# Shaping a minibinder against a C39-like peptidase domain

A tryptophan in a loop, flanked by a serine and a leucine, marks this site on the peptidase C39-like domain-containing protein from Caudoviricetes. The binder is a 69-residue miniprotein. All structures and binding outcomes here come from computational prediction, not measurement.

Target sequence: MIPQTQPTSNSCISACLAMLAGVPTEDAVQQFHDALWVEGKPIRWCLEELGIQYRSVFYEGHTCYGGKVYLAKVASLNTRGGLHQVIIDCRGEQTVVLDPAQGFEDKFYYAWEPTKGDDEWAVPLESWLIEYEVVPHD

Starting binder: HLDKNLVITFKGVTMNPYVESGYKLSDEVLYLLLEARRYHKRGDRKKVEETLEEIIRLVGPENVEVRVQ

A model of the two together, with the target as the first chain:
Amino acid sequence: MIPQTQPTSNSCISACLAMLAGVPTEDAVQQFHDALWVEGKPIRWCLEELGIQYRSVFYEGHTCYGGKVYLAKVASLNTRGGLHQVIIDCRGEQTVVLDPAQGFEDKFYYAWEPTKGDDEWAVPLESWLIEYEVVPHD
Amino acid sequence: HLDKNLVITFKGVTMNPYVESGYKLSDEVLYLLLEARRYHKRGDRKKVEETLEEIIRLVGPENVEVRVQ
């Protein structure tokens, strides 16, 4: 999965959808931003529009199984009291967090296991709410 | 660290707001849940208690159950 950066402070969901579908973030924002924020469409509606297979998993599980990919809500590092969208990709030998805040201005972003020499803006992911198990197009 | 899991159960919550009669949790409650789990993993008992008190205040004590497993 090719990492992509959210173009604005409130486009993290669209950026995650872009990464799952293998399309440019700008295209996902154009297609889904108003659907999500103005029309109140749920993320599952966006997944269906993209033809992405998914299973709904809400609130009670936070276990990430090997070979799976997840959409997860996390506490925002950059807006107090706010929620943020990330992808937890468990398909490789090491789990990877794809956080669309990475590269967006000088904002903090989540990583799975940032090392001492990593970007000073990288924060280890310690708490999440799994929403969907998904099958990316990549 | 060998940590027991913090389990928070919300009564009446629906996973599908279009089909069920349950209540959807607000973003603030979900944020506090994420923070309570983080404080619990870090062993910050005072912050866990403070965060749980706020969750209980927002949803009502009859609608939430807290366990450590």
């Amino acid at each position: 999965m090719i990492p992509q950066t959210q173009p604005t402070s409130n486009s993290c969901i669209s950026a995650c959808l872009a990464m799952l579908a293998g399309v440019p973030t700008e295209d996902a924002v154009q297609q889904f931003h108003d659907a999500l924020w103005v029309e109140g469409k749920p993320i599952r509606w966006c997944l269906e529009e993209l033809g992405i297979q998914y299973r709904s998993v809400f609130y009670e599980g936070h276990t990430c199984y090997g070979g799976k990919v997840y959409l997860a809500k996390v506490a925002s590092l950059n807006t107090r009291g706010g929620l943020h969208q990330v992808i937890i990709d468990c398909r490789g030998e090491q789990t990877v967090v794809l956080d669309p805040a990475q590269g967006f201005e000088d904002k903090f972003y989540y990583a799975w296991e940032p090392t001492k020499g990593d970007d000073e803006w990288a924060v280890p992911l310690e708490s999440w709410l799994i929403e969907y198990e998904v099958v990316p197009h990549d | 660290h060998l940590d027991k899991n913090l389990v928070i159960t919300f009564k009446g919550v629906t996973m599908n707001p279009y089909v069920e009669s349950g209540y959807k949790l607000s973003d603030e409650v979900l944020y506090l849940l994420l923070e309570a789990r983080r404080y619990h993993k870090r062993g910050d008992r005072k912050k866990v208690e403070e965060t749980l008190e706020e969750i209980i205040r927002l949803v009502g004590p009859e609608n939430v159950e807290v366990r450590v497993q």

That tryptophan is target W128, and the binder meets it with its first helix. Binder L34 lies against target V74, A75, S127, W128 and L129, while binder R37 hydrogen-bonds to the tryptophan's backbone. Nearby, binder D27 and L30 touch target L83.

Each variant is built on, and compared with, the best design so far, called the template. Residues belong to the binder unless marked as the target's.

## 1. Positions 17 and 30

Changing P to Y at position 17 and L to E at position 30 greatly reduces predicted binding. No reliable pose emerges. P17, on the second strand, has no stable target contact, whereas L30 rests on target L83 and L129. Burying a charge against two leucines is probably costly, though the tyrosine may contribute.

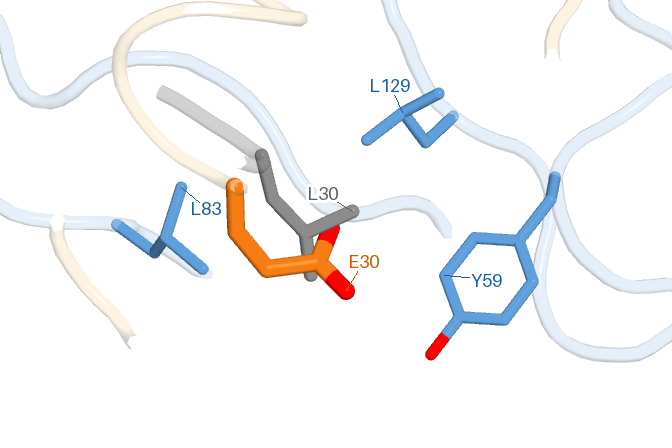
L to E at position 30, overlaid on the template's pose, with the old side chain gray, the new one orange and target Y59, L83 and L129 blue. The close-ups each come from a single predicted structure, whose polar contacts are dashed; the text counts only contacts that most of the models share.

## 2. Positions 16 and 30

With N to D at position 16 and L to W at position 30, predicted binding is improved. On the second strand, D16 forms a salt bridge to target R44 that N16 lacks. W30 keeps both leucine contacts and also reaches target Y59, while P17 and Y18 gain contacts with target F58 and P42, respectively. Either the charge pair or the larger nonpolar surface could be responsible. This variant becomes the template.

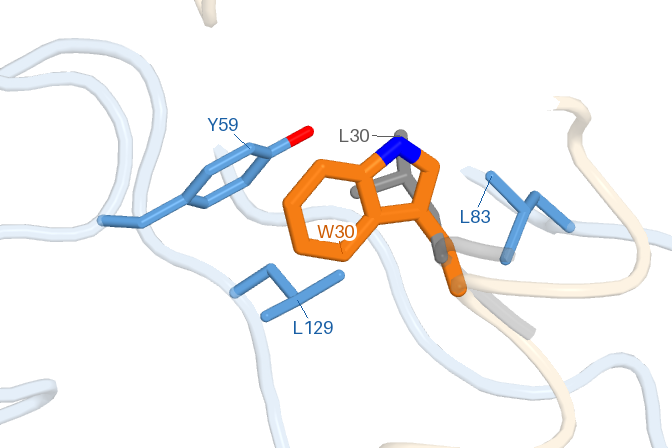
L to W at position 30, beside target Y59, L83 and L129.

## 3. Position 21

A change of S to E at position 21 improves predicted binding. Neither residue at this loop position touches the target consistently, and M15 loses its contact with target Y59, so the contacts do not explain the gain. E21 is carried forward.

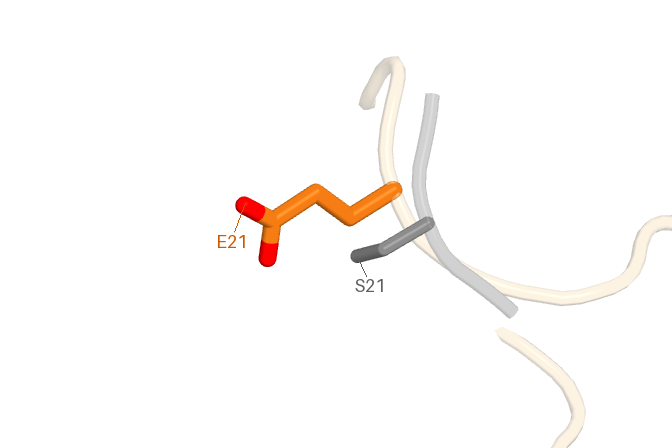
S to E at position 21, with no target residue close enough to draw.

## 4. Positions 30 and 42

This variant pairs W to F at position 30 with R to Q at position 42, and predicted binding is sharply reduced. The binder cannot be placed with confidence. In the template, W30 covers target L83 and L129, and R42, on the first helix, forms a salt bridge with target E126. A differently shaped ring or the lost charge might matter, but the two cannot be separated.

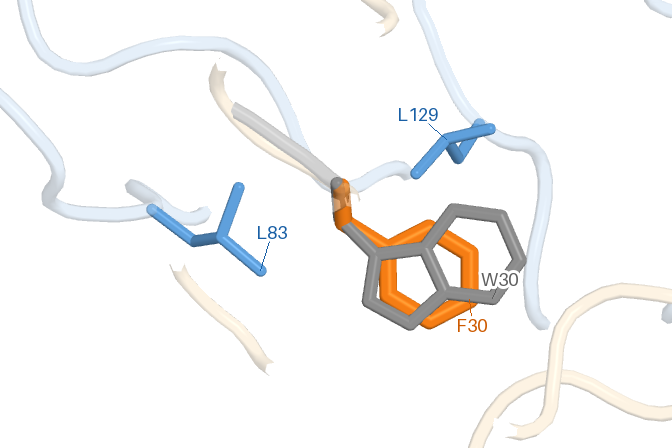
W to F at position 30, overlaid on the template's pose near target L83 and L129.

## 5. Positions 18, 27, 28 and 38

Together, Y to H at position 18, D to Y at position 27, E to D at position 28 and R to K at position 38 greatly reduce predicted binding. Before the changes, Y18 touches target P42. Along the first helix, D27 meets target L83, E28 grazes target G81 and R38 lies against target E126. A bulky Y27 may crowd the interface, but without a dependable pose the cause stays open.

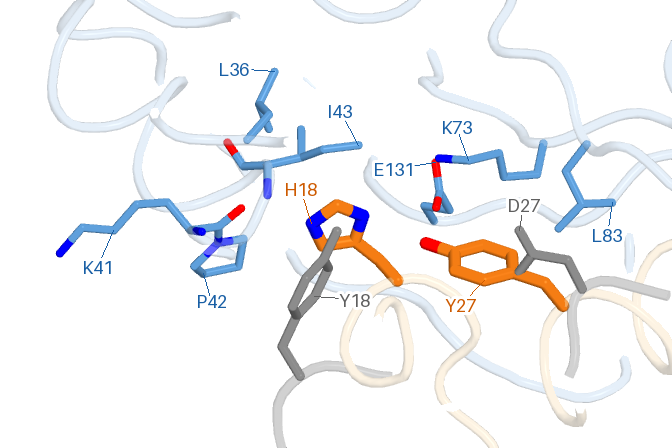
Y to H at position 18 and D to Y at position 27, overlaid on the template's pose, with target residues including P42, K73 and L83.

## 6. Position 36

After a change of A to L at position 36, predicted binding is reduced. This first-helix position has no lasting target contact in either form, and M15 even regains target Y59. The larger side chain may disturb the binder's own packing, but the contacts offer no explanation.

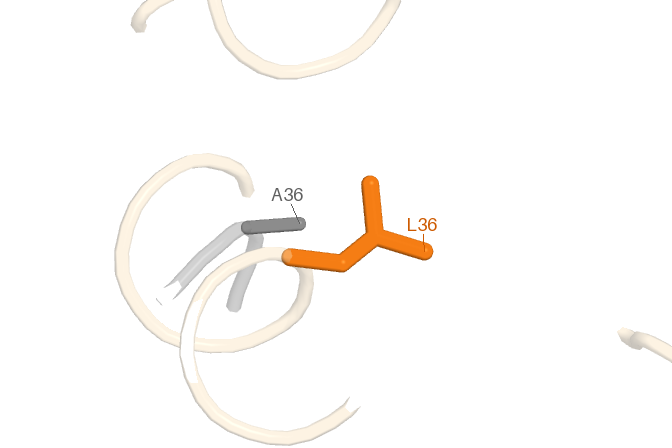
A to L at position 36, with no target residue within drawing range.

## 7. Positions 27 and 37

Combining D to E at position 27 with R to P at position 37 leaves predicted binding much reduced. The pose becomes uncertain. In the template, D27 touches target L83 and R37 bonds to the backbone of target W128. Proline cannot donate that hydrogen bond and tends to break helices, making it the likelier cause, though it is not tested alone.

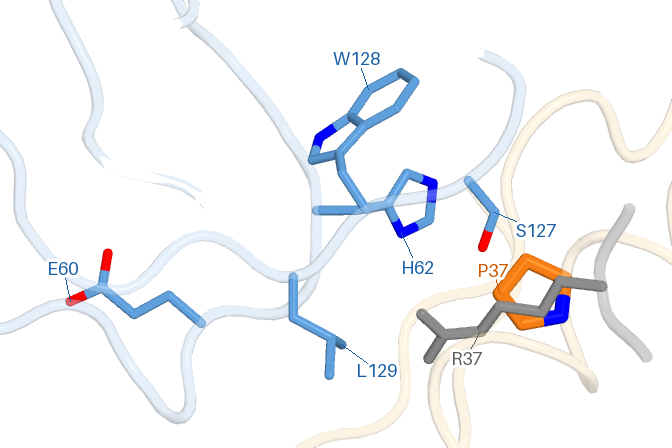
R to P at position 37, with target E60, H62, S127, W128 and L129.

## 8. Positions 16 and 35

The changes are D to Y at position 16 and E to R at position 35, and predicted binding is strongly reduced. No trustworthy complex is modelled. The template's D16 pairs with target R44 and touches target F58, while E35, on the first helix, rests on target A75. Both changes replace an acid with something larger, so charge or bulk could matter at either site.

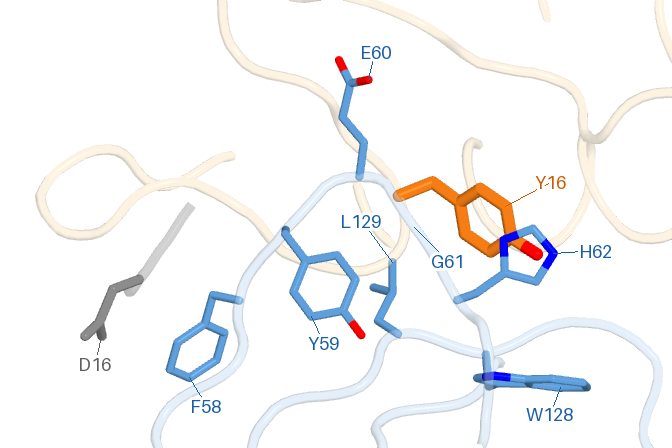
D to Y at position 16, overlaid on the template's pose, with target residues including F58, Y59 and H62.

## 9. Positions 5, 9, 16 and 57

Here N to D at position 5, T to V at position 9, D to N at position 16 and R to K at position 57 reduce predicted binding. Loop position 5 loses a faint contact with target H62. Positions 9 (first strand) and 57 (second helix) make no stable contact before or after. Neutral N16 gives up both target R44 and F58, the most visible loss and a plausible, unproven cause.

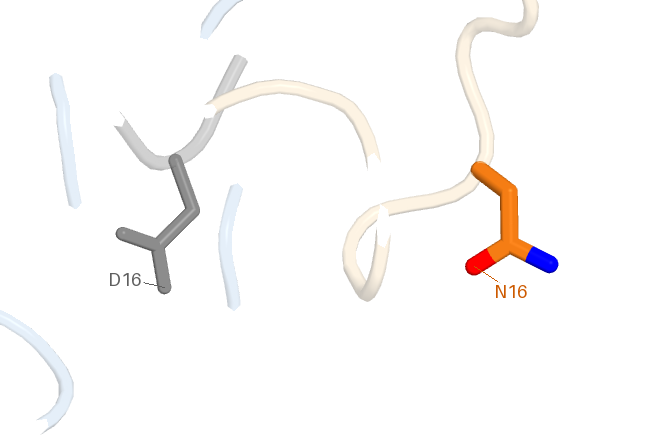
D to N at position 16, with the old binder overlaid on the new pose and no target residue near enough to draw.

## 10. Position 34

Changing L to N at position 34 reduces predicted binding severely. L34 normally nestles among target V74, A75, S127, W128 and L129, with a backbone hydrogen bond to the serine. With asparagine there is no convincing pose. Its polar amide probably suits this largely nonpolar patch poorly, because it must shed water without finding good replacement partners.

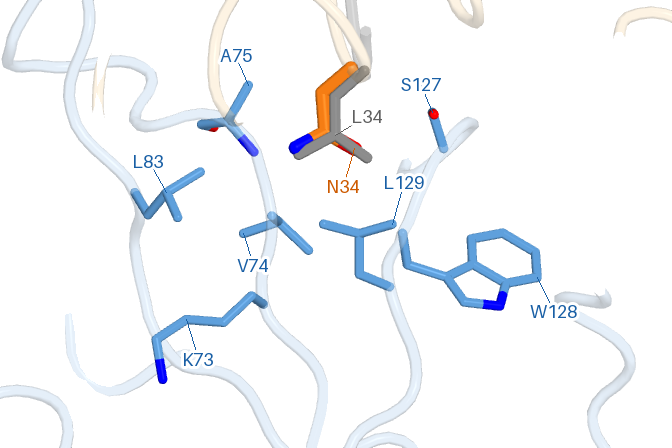
L to N at position 34, overlaid on the template's pose among target residues including V74, A75, W128 and L129.

## 11. Positions 5, 27, 28 and 38

With N to K at position 5, D to N at position 27, E to L at position 28 and R to G at position 38, predicted binding is greatly reduced. The binder's placement is unresolved. In the template, N5 and E28 only brush target H62 and G81, while D27 and R38 sit against target L83 and E126. Glycine may loosen the helix, and losing two acids near target R80 may also hurt, but no change is isolated.

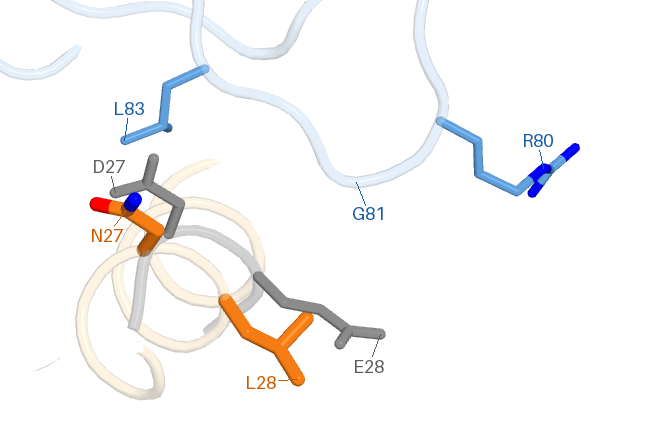
D to N at position 27 and E to L at position 28, near target R80, G81 and L83.

## 12. Positions 35 and 37

Pairing E to Y at position 35 with R to Q at position 37 sharply reduces predicted binding. Y35 scarcely reaches target A75, on which E35 rests. Q37 keeps the bond to the backbone of target W128 and adds contact with target S127.

Elsewhere, N5, W30 and L33 gain target T63, F58 and L129, respectively, while Y31 loses target R80 and L34 loses its packing against target S127. The new contacts apparently fail to make up for what is disturbed along the helix.

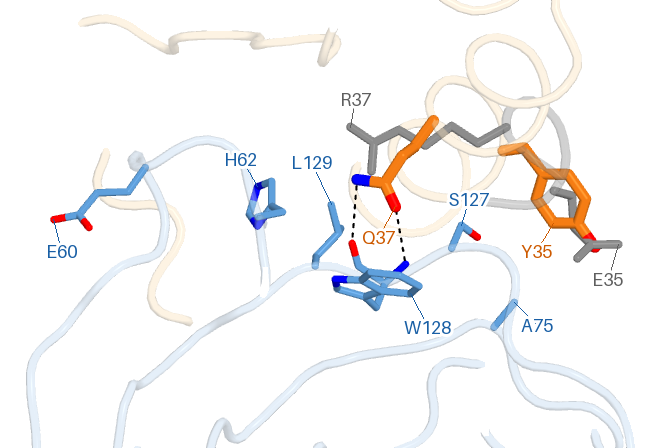
R to Q at position 37 and E to Y at position 35, with target residues including A75, S127 and W128.

## 13. Position 35

On its own, E to R at position 35 greatly reduces predicted binding. Where E35 lies against target A75, arginine yields no reliable pose. This change could therefore account for variant 8, leaving the effect of Y16 unknown. Both arginine and tyrosine add bulk and remove a negative charge near target R80, which suggests that glutamate's size or charge suits this spot.

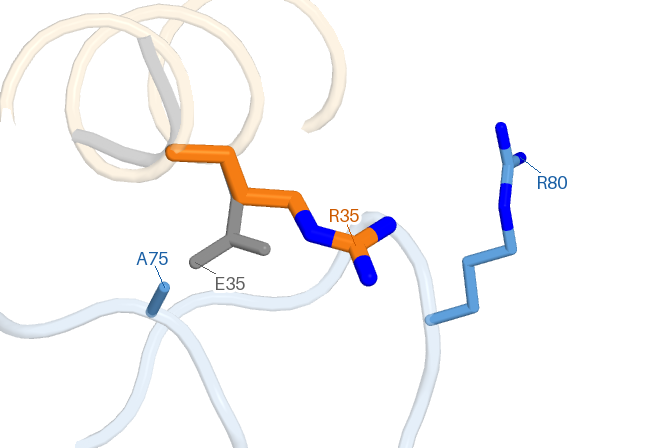
E to R at position 35, overlaid on the template's pose beside target A75 and R80.

## 14. Positions 17, 30, 42 and 67

This variant combines P to V at position 17, W to I at position 30, R to N at position 42 and R to I at position 67, and predicted binding is improved. The pose shifts. Position 17 trades target F58 for contact with target L129 and a backbone hydrogen bond to target H62, perhaps because valine has the backbone NH that proline lacks. I30 keeps target L83 and exchanges target L129 for F58. N42 only grazes target E126, losing the salt bridge, and position 67, on the third strand, remains without stable contact.

Y18, E21 and L25 gain target E60, Y59 and F58, respectively, while D16, Y31 and L34 lose target R44, R80 and A75. The closer fit of strand and loop may outweigh these losses, though no single change can take the credit. All four enter the template.

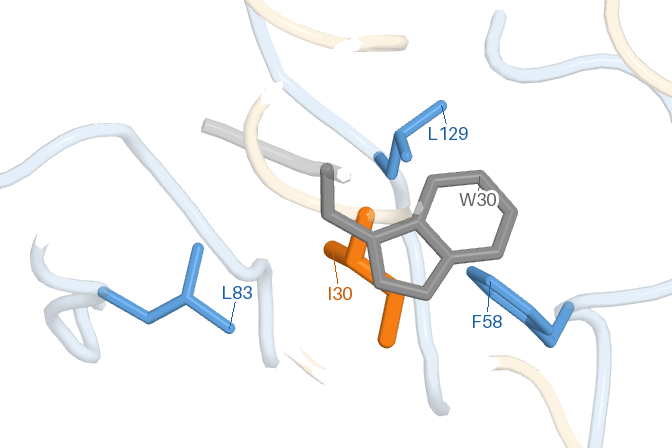
W to I at position 30, with target F58, L83 and L129.

## 15. Positions 9 and 42

With T to V at position 9 and N to R at position 42, predicted binding is essentially unchanged. Position 9 still makes no stable contact, while R42 restores the salt bridge to target E126. Charge pairs exposed to water often add little, which may be the case here. The template stays as it is.

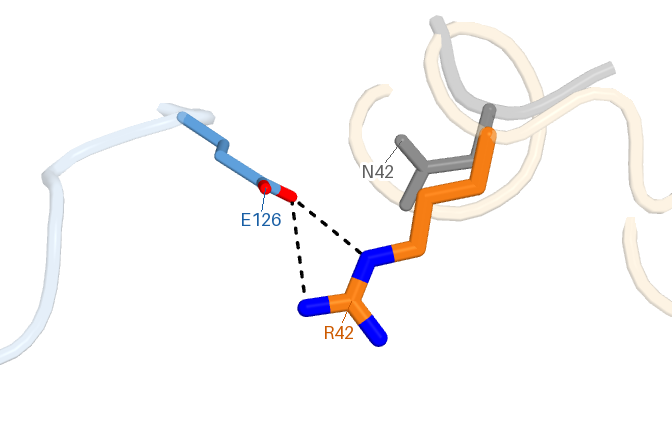
N to R at position 42, beside target E126.

## 16. Positions 14 and 42

Changing T to Q at position 14 and N to R at position 42 leaves predicted binding about the same. Position 14, on the second strand, engages the target in neither form. R42 again pairs with target E126, which also gains contact with R38 and a hydrogen bond from K41 to its backbone. Extra contacts with this glutamate seem to bring little, and neither change is kept.

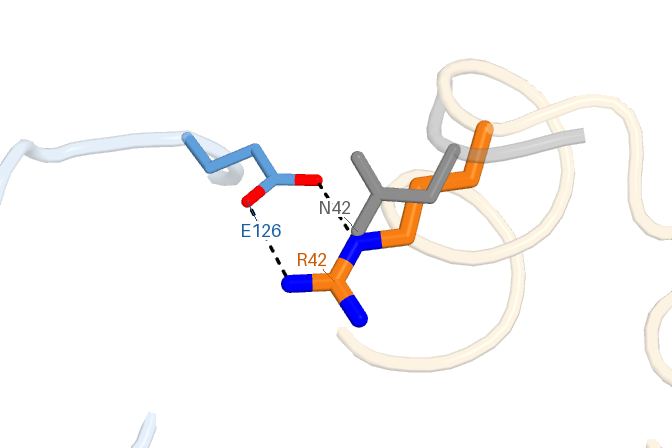
N to R at position 42, shown with target E126.

## What this target wants

The best design is variant 14, with a confidently modelled interface and predicted binding greatly improved over the start. Its new residues are D16, V17, E21, I30, N42 and I67.

Final binder: HLDKNLVITFKGVTMDVYVEEGYKLSDEVIYLLLEARRYHKNGDRKKVEETLEEIIRLVGPENVEVIVQ

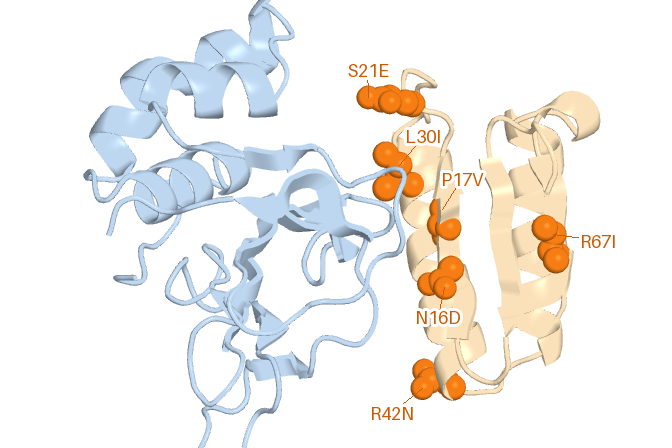
The final complex, with the target pale blue, the binder pale orange and side chains that differ from the start as orange spheres.

The predictions favor a nonpolar helix face centred on L34, which contacts target K73, V74, W128 and L129. Around it, I30 covers target F58 and L83, Y31 lies over target A75, G81 and L83, and L33 meets target L129. Position 30 appears to need a hydrophobic side chain, although size alone does not predict the outcome. A hydrogen-bond donor at position 37 reaches the backbone of target W128, and arginine is the best-supported choice. Glutamate is favored at position 35, as is aspartate at position 27, though the latter is only ever changed in combination.

Beside the helix, the favored design has V17 bonding through the backbone to target H62, Y18 against target E60 and G61, nonpolar V19 and L25 on target F58, and E21 on target Y59. Salt bridges from positions 16 and 42 appear dispensable in this pose.

The predictions argue against asparagine at position 34, arginine at position 35 and leucine at position 36. Less directly, they also disfavor a charge at position 30 and proline or glycine within the contact helix.